Tuning an antibody against an anti-sigma factor antagonist

The starting design is an antibody Fv: VH: EVQLVQSGAEVKKPGESLKISCKGSGYTFTDYEVGWVRQMPGKGLEWMGDIYPIFSYIYYSEKFKVQVTISADKSISTAYLQWSSLKASDTAMYYCARIDPRYGDGIAYWGQGTLVTVSS VL: DIVMTQTPLSLSVTPGQPASISCRSSQSVKGPNGYTDLHWYLQKPGQSPQLLIYEVSKRFEGVPDRFSGSGSGTDFTLKISRVEAEDVGVYYCMQSWQPPLTFGQGTKVEIK

Its target is an anti-sigma factor antagonist from Pseudonocardiaceae: MSELDAAAVVTVGSDVVRGVPVLRVAGEIDTNVADEVRRALLPWLDGLRGPGVLDLTGVRFMASTGLSLLIEAARRRPAKLVLATAQRGVLRPLQLTGMSALLPTHPTVDLAVDAQLGAALAGMPSTA

Computed backbone of the complex, before any changes:
Amino acid sequence: MSELDAAAVVTVGSDVVRGVPVLRVAGEIDTNVADEVRRALLPWLDGLRGPGVLDLTGVRFMASTGLSLLIEAARRRPAKLVLATAQRGVLRPLQLTGMSALLPTHPTVDLAVDAQLGAALAGMPSTA
Amino acid sequence: EVQLVQSGAEVKKPGESLKISCKGSGYTFTDYEVGWVRQMPGKGLEWMGDIYPIFSYIYYSEKFKVQVTISADKSISTAYLQWSSLKASDTAMYYCARIDPRYGDGIAYWGQGTLVTVSS
Amino acid sequence: DIVMTQTPLSLSVTPGQPASISCRSSQSVKGPNGYTDLHWYLQKPGQSPQLLIYEVSKRFEGVPDRFSGSGSGTDFTLKISRVEAEDVGVYYCMQSWQPPLTFGQGTKVEIK
Repeated sequence: MSELDAAAVVTVGSDVVRGVPVLRVAGEIDTNVADEVRRALLPWLDGLRGPGVLDLTGVRFMASTGLSLLIEAARRRPAKLVLATAQRGVLRPLQLTGMSALLPTHPTVDLAVDAQLGAALAGMPSTA
Repeated sequence: EVQLVQSGAEVKKPGESLKISCKGSGYTFTDYEVGWVRQMPGKGLEWMGDIYPIFSYIYYSEKFKVQVTISADKSISTAYLQWSSLKASDTAMYYCARIDPRYGDGIAYWGQGTLVTVSS
Repeated sequence: DIVMTQTPLSLSVTPGQPASISCRSSQSVKGPNGYTDLHWYLQKPGQSPQLLIYEVSKRFEGVPDRFSGSGSGTDFTLKISRVEAEDVGVYYCMQSWQPPLTFGQGTKVEIK
């Protein structure tokens, strides 16, 4: 058994849900693993043609380094990143910093995807 | 290991000021809310308020809102509870507590308590 | 404020016998993430409170399996399958869903 299998770790994986790119993160985003998340998130974000969903529904705790990463991502590609989460450990830092206005957030991946598909139908071609 | 270490017991007279402390170690102090809990002699536990140190966000329960000040010094990983003018009714045990989202915003880690006695 | 009501307030138990403590919240303490923010603490004589059970039924690290929690809606129960001498103290339920965090009145458990 590898050391990673024996310890609590963050997992990051890409997916596509009904044509919308999704990056799934599960575990805890603490200071020790924030760089691992960053190394997956920023290239994925840079490759987006339309908005993508960052799935944080599996994240119960996010340290300030995780918050800084989300702020960096939001500023790097404005209007390209949408969050999925109902976890207070993620939502509360966003609310207290005012980032809720800059990072649209939905309780589930399906609702986040629905919002992107609705926006695409209203004015822009759907692209992946 | 996560530890919350509080300042020692205090014996005070009514009208005096007091500031008690809670030092966190073994974790990134600024990433967790820290709260204060009062336990009057022979009574239950009461939440007084809490601070989120990285954001300097402070919540006070209405009962305690004008009676105490909660603060933190991030550079030394320490939260504070202070009174400008103590009353005999402030005689109680005071605990600091770390709110943890991993445990549903429950409290896994408590300070050892600071006994404050206010008498003439 | 969400009021937490415990029953009984005092309990005398013969060693090795079961004990059960009820806690009722004045409203739901379930969050949109699907977790119910109801926790149980034990305060042994002269000590700080310690976490026993979080989110209704999850035992905290190092807590013996004779402690179990259950419940739904607004009604919750802590059970001790076989009370031991070290279980003496005051048990509190607590909700963390809505500020202020609120505790039940406490249930004092004694050995008879």

Antibody residues carry H: for the heavy chain or L: for the light chain, target residues have no prefix, and numbering is sequential along each chain. All structures here are computed, so every effect on binding is a prediction rather than a measurement.

In CDR-H2, H:Phe55 rests on Leu67, Pro93, Leu96 and Thr97, while H:Tyr52 and H:Tyr57 also meet Leu96. H:Tyr32, H:Pro101 and H:Arg102 gather around Phe61. Salt bridges join H:Glu33 to Arg92, H:Arg102 to Glu28, L:Glu55 to Arg60, and both H:Asp105 and L:Asp37 to Arg88. This antibody is the first working design, and each variant is built on and compared with the current one.

1. Problem: What follows from mutating H:Phe55 to Ser, H:Tyr57 to Met and L:Asn33 to Phe? Solution: Predicted affinity falls sharply. No reliable pose emerges, so any explanation rests on the old contacts. Serine probably cannot cover the largely nonpolar patch around Leu96, and phenylalanine lacks the amide with which L:Asn33 hydrogen-bonds to Gln87.

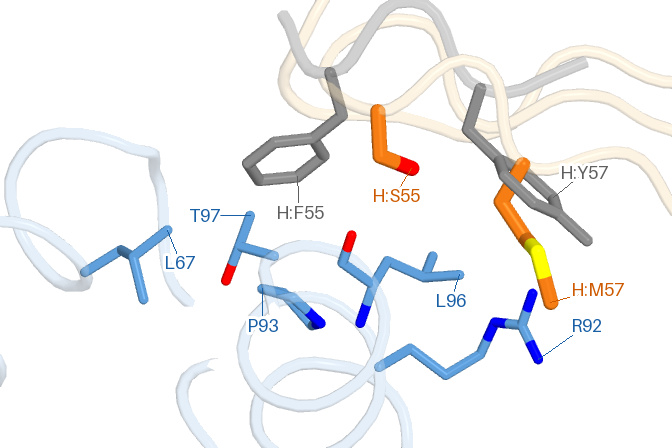
H:Phe55 to Ser and H:Tyr57 to Met, with old side chains gray, new ones orange, and target residues Leu67, Arg92, Pro93, Leu96 and Thr97 blue. These views use one predicted model apiece and draw its polar contacts as dashes; the text counts only contacts that most of the models share.

2. Problem: How do H:Asp31 to Ser, H:Arg102 to Glu and L:Tyr35 to Asn fare? Solution: The calculation strongly disfavors them and leaves the pose uncertain. Reversing the charge at H:102 likely turns attraction to Glu28 into repulsion. The other mutations put hydrogen bonds to Ser64 and packing against Arg60 at risk.

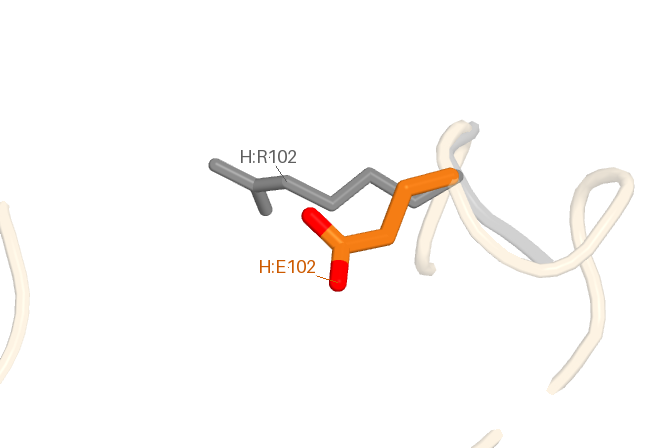
H:Arg102 to Glu, with the old binder overlaid on the new pose and no target residue near enough to draw.

3. Problem: What happens with H:Tyr32 to Gly, H:Asp105 to Ser and L:Asp37 to Glu? Solution: The variant is predicted to be severely damaging, and its placement is unclear. Glycine removes a ring that lay against Phe61, and both acidic partners of Arg88 change at once, plausibly loosening two anchors.

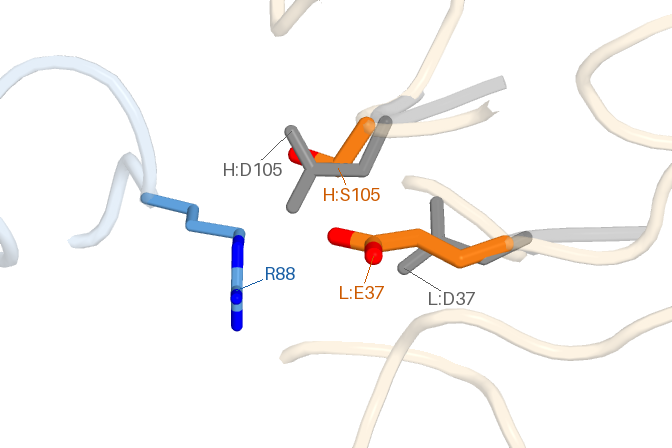
H:Asp105 to Ser and L:Asp37 to Glu beside Arg88.

4. Problem: What is the effect of H:Asp31 to Thr, H:Tyr57 to Arg and L:Asp37 to Lys? Solution: They are expected to reduce affinity greatly. No dependable structure results, but charge is a likely cause: lysine replaces an acid paired with Arg88, and arginine replaces a ring touching nonpolar Leu96.

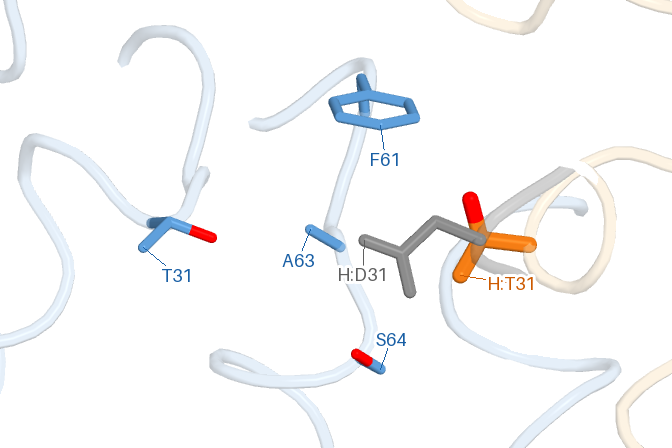
H:Asp31 to Thr with Thr31, Phe61, Ala63 and Ser64 of the target.

5. Problem: How does the design respond to H:Ile54 to Leu, H:Tyr103 to Ile and L:Lys30 to Leu? Solution: Predicted affinity rises, and this becomes the working design. H:54 only grazes Ser64 before and after, and the other two positions make no lasting target contact. Elsewhere, H:Asp105 gains packing against Arg88 while H:Asp31 loses a hydrogen bond to Ser64. These contacts do not explain the gain.

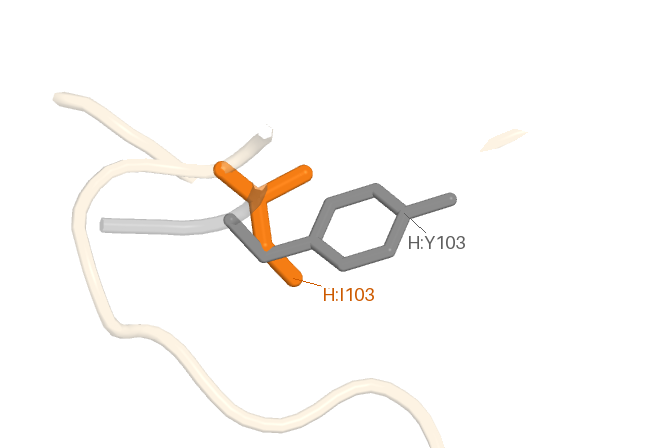
H:Tyr103 to Ile, with no target residue close enough to show.

6. Problem: What comes of H:Gly104 to Arg with L:Ser96 to Asp? Solution: The pair is heavily disfavored by the calculation, which finds no convincing pose. H:Gly104 lies at the edge of Arg60 and Arg88, where another arginine could bring crowding and repulsion. Aspartate might also disturb the hydrogen bond from the L:Ser96 backbone to Arg88.

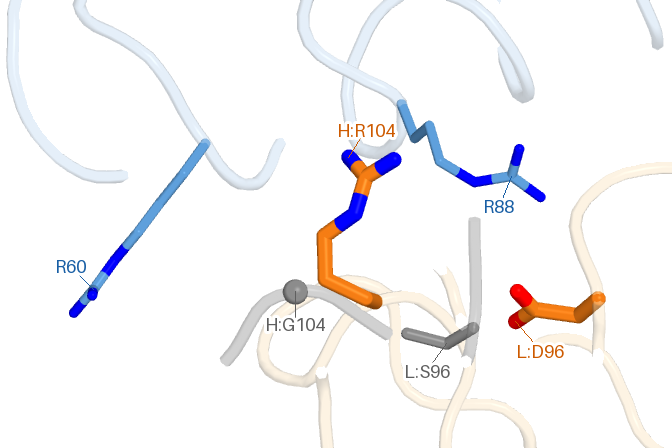
H:Gly104 to Arg and L:Ser96 to Asp with Arg60 and Arg88.

7. Problem: Where do L:Pro32 to Glu and L:Tyr35 to Phe lead? Solution: Predicted affinity falls steeply. Phenylalanine still lies against Arg60, but glutamate only brushes Ala86, where proline sat snugly. Arg88 also loses its salt bridge to L:Asp37 and its packing with L:Trp97. Perhaps the rigid proline or the tyrosine hydroxyl helps hold CDR-L1 in place.

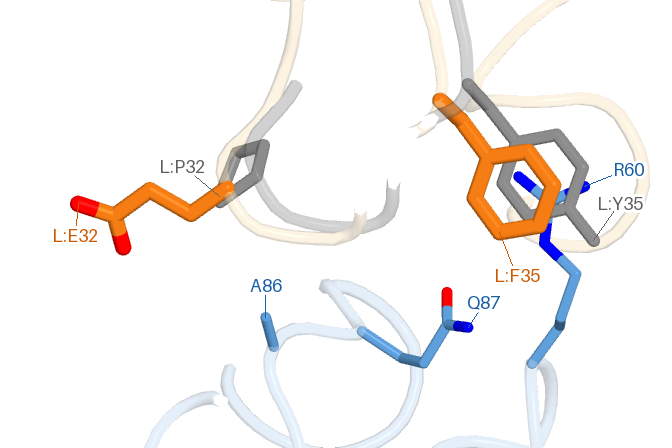
L:Tyr35 to Phe and L:Pro32 to Glu with Arg60, Ala86 and Gln87.

8. Problem: What results from H:Tyr32 to Phe, H:Tyr52 to Phe and H:Gly104 to Ser? Solution: The set is predicted to be advantageous and joins the working design. Both rings keep their partners without hydroxyls, H:32 against Phe61 and H:52 against Arg92 and Leu96. Serine adds a hydrogen bond to Arg60, and Asp5 gains packing with H:Val2 and a salt bridge with H:Arg98. H:Pro101 trades Phe61 for Arg88, which L:Trp97 releases. The new polar contacts may account for the benefit, though no mutation is tested alone.

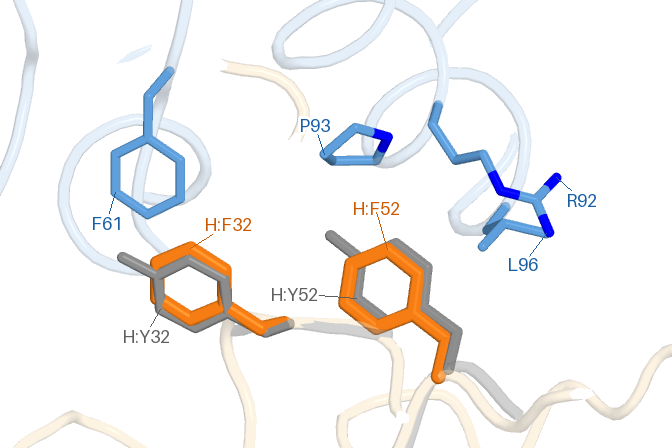
H:Tyr52 to Phe and H:Tyr32 to Phe with Phe61, Arg92, Pro93 and Leu96.

9. Problem: How do H:Phe55 to Ile, H:Ser104 to Met and L:Tyr35 to Gly affect binding? Solution: They are expected to reduce affinity substantially, and the pose is unresolved. Arg60 stands to lose both the serine hydroxyl and the tyrosine ring. Isoleucine is nonpolar, but its branched shape may fit the Leu96 patch less well than a flat ring.

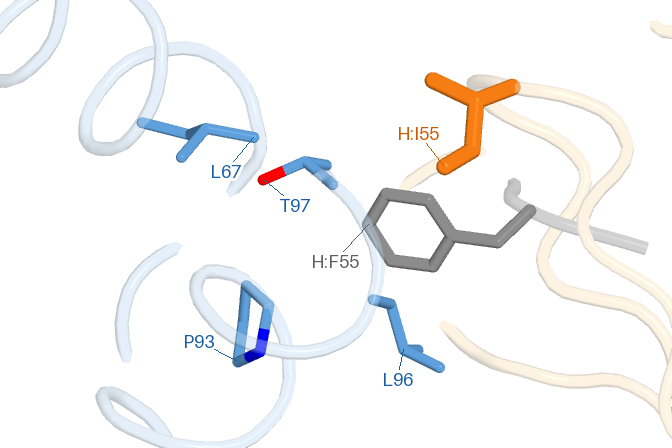
H:Phe55 to Ile with Leu67, Pro93, Leu96 and Thr97.

10. Problem: What about H:Asp100 to Val with H:Pro101 to Trp? Solution: The calculation strongly disfavors this variant and cannot place it reliably. H:Asp100 only skims Leu4, but H:Pro101 fits against Arg88 and Gly89. Bulky tryptophan may not fit there, and losing proline could reshape CDR-H3.

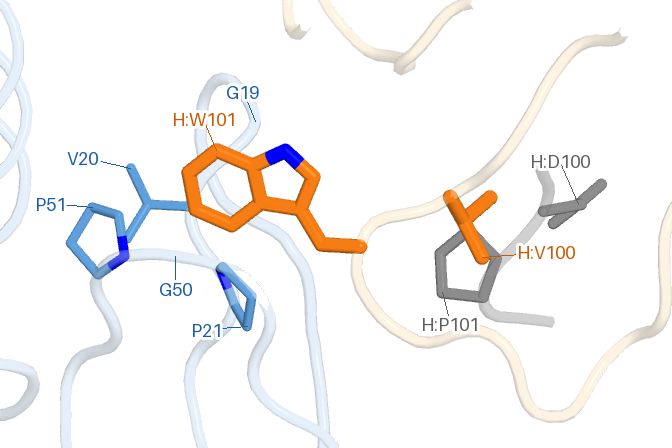
H:Pro101 to Trp and H:Asp100 to Val, with the old binder overlaid on the new pose and Gly19, Val20, Pro21, Gly50 and Pro51 drawn.

11. Problem: What do H:Asp31 to Ser, H:Ser104 to Pro and L:Tyr35 to Ser do together? Solution: A large fall in predicted affinity follows, with no trustworthy pose. Proline has no hydroxyl for Arg60 and constrains the loop, while serine at L:35 offers that arginine little surface. The hold of H:31 on Ala63 and Ser64 may also suffer.

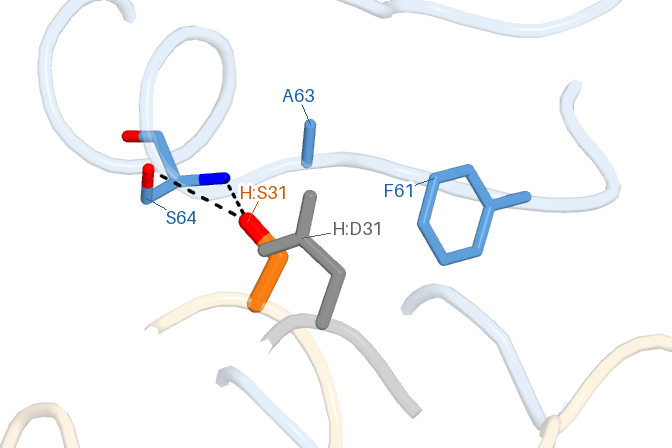
H:Asp31 to Ser with Phe61, Ala63 and Ser64.

12. Problem: How does H:Arg102 to Met with H:Asp105 to Glu compare? Solution: It is predicted to be damaging. Glutamate preserves the salt bridge to Arg88. Methionine still lies against Glu28 and Phe61, but gives up the salt bridges to Asp5 and Glu28 and the contacts with Leu4. Asp5 also parts from H:Val2 and H:Arg98. Lost charge pairing is a plausible cause.

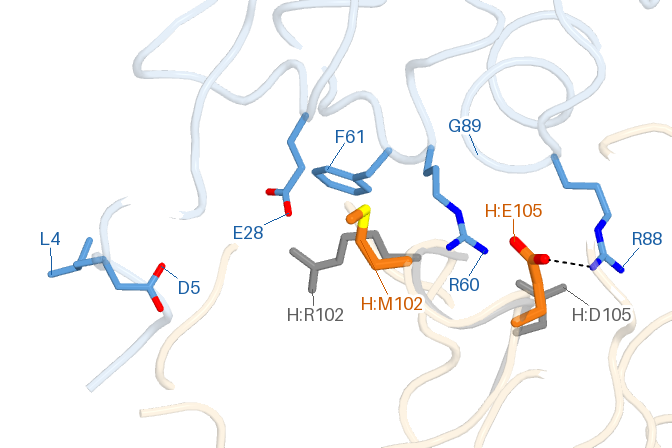
H:Arg102 to Met and H:Asp105 to Glu with Leu4, Asp5, Glu28, Arg60, Phe61, Arg88 and Gly89.

13. Problem: What follows from H:Glu33 to Asp, L:Asn33 to Leu and L:Tyr35 to Glu? Solution: The combination is expected to reduce affinity sharply, and no clear pose forms. Shorter aspartate may not reach Arg92, and a leucine side chain cannot hydrogen-bond to Gln87. Glutamate could attract Arg60, but sacrifices the ring that supported it.

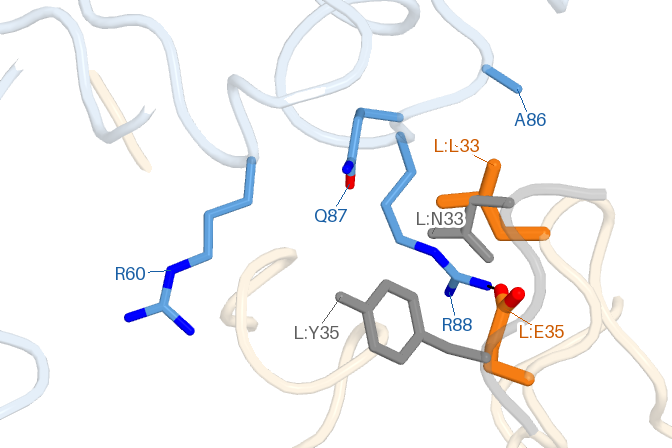
L:Asn33 to Leu and L:Tyr35 to Glu with Arg60, Ala86, Gln87 and Arg88.

14. Problem: How do H:Phe55 to Tyr, H:Arg98 to Ser and H:Ile103 to Phe fare? Solution: They are disfavored by the calculation. Tyrosine covers the same patch as phenylalanine. However, serine drops the salt bridge to Asp5, and H:103 leaves Leu4 for a glancing contact with Arg60. H:Val2 and H:Arg102 also lose contacts with Asp5 and Leu4 respectively, suggesting that the target's N-terminal segment matters.

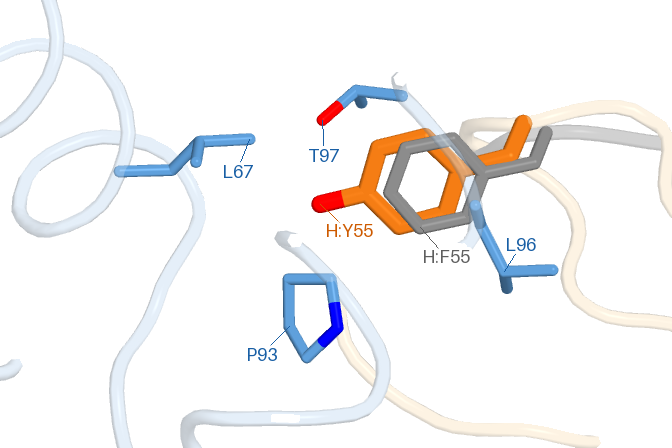
H:Phe55 to Tyr with Leu67, Pro93, Leu96 and Thr97.

15. Problem: What is the effect of L:Lys58 to Asn with L:Leu101 to Tyr? Solution: The pair is expected to enhance affinity and enters the working design. Asparagine makes no lasting contact but removes a positive charge near Arg60. Tyrosine just reaches Arg88 and Arg92, where leucine had no stable contact. L:Phe60 now meets Leu4, and the like charges of L:Glu61 and Glu3 no longer sit close. Reduced repulsion may contribute.

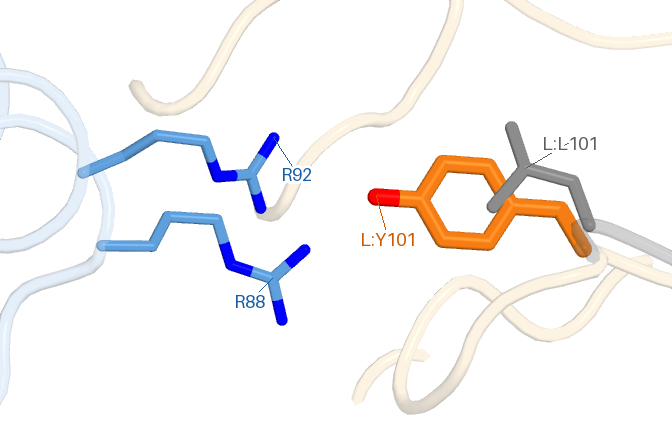
L:Leu101 to Tyr with Arg88 and Arg92.

16. Problem: What happens with L:Pro32 to Trp and L:Asp37 to Glu? Solution: Predicted affinity falls, so the working design stands. Glutamate keeps the salt bridge to Arg88, but tryptophan makes only faint contact with Ala86, and H:Pro101 shifts from Arg88 to Phe61. Either losing proline or lengthening the acid could disturb the local fit.

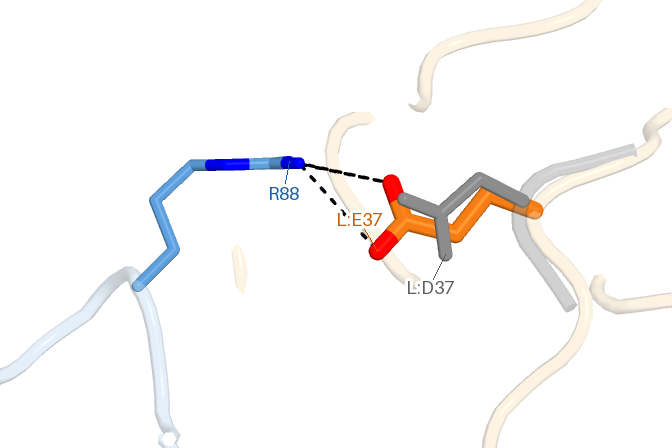
L:Asp37 to Glu beside Arg88.

The best design overall is variant 15: VH: EVQLVQSGAEVKKPGESLKISCKGSGYTFTDFEVGWVRQMPGKGLEWMGDIFPLFSYIYYSEKFKVQVTISADKSISTAYLQWSSLKASDTAMYYCARIDPRISDGIAYWGQGTLVTVSS VL: DIVMTQTPLSLSVTPGQPASISCRSSQSVLGPNGYTDLHWYLQKPGQSPQLLIYEVSNRFEGVPDRFSGSGSGTDFTLKISRVEAEDVGVYYCMQSWQPPYTFGQGTKVEIK

It combines the mutations of variants 5, 8 and 15, and its predicted affinity is far above that of the start.

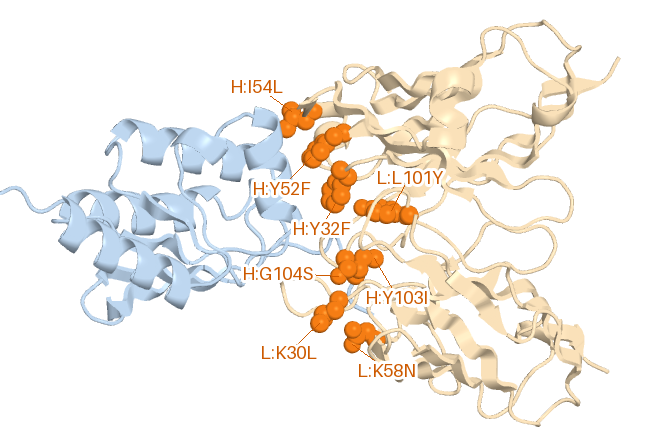
The final complex, with the target pale blue, the binder pale orange and side chains that differ from the start as orange spheres.

Because mutations always come in groups, preferences at single positions are inferences. The predictions favor aromatic rings on the target's nonpolar surfaces: H:Phe55, H:Phe52 and H:Tyr57 around Leu96, and H:Phe32 on Phe61. They favor acids facing its arginines, with H:Asp105 and L:Asp37 at Arg88, H:Glu33 at Arg92 and L:Glu55 at Arg60. Arg60 is also well served by small, polar H:Ser104 and the ring of L:Tyr35. The acids Asp5 and Glu28 suit H:Arg102, supported by H:Arg98 at Asp5 and nonpolar H:Ile103 at Leu4. H:Asp31 and L:Asn33 supply hydrogen bonds to Ser64 and Gln87.

The predictions disfavor variants that add positive charge near Arg60 or Arg88, strip away interface rings, remove the CDR-H3 arginines, put a long side chain or proline at H:104, or replace H:Pro101 or L:Pro32.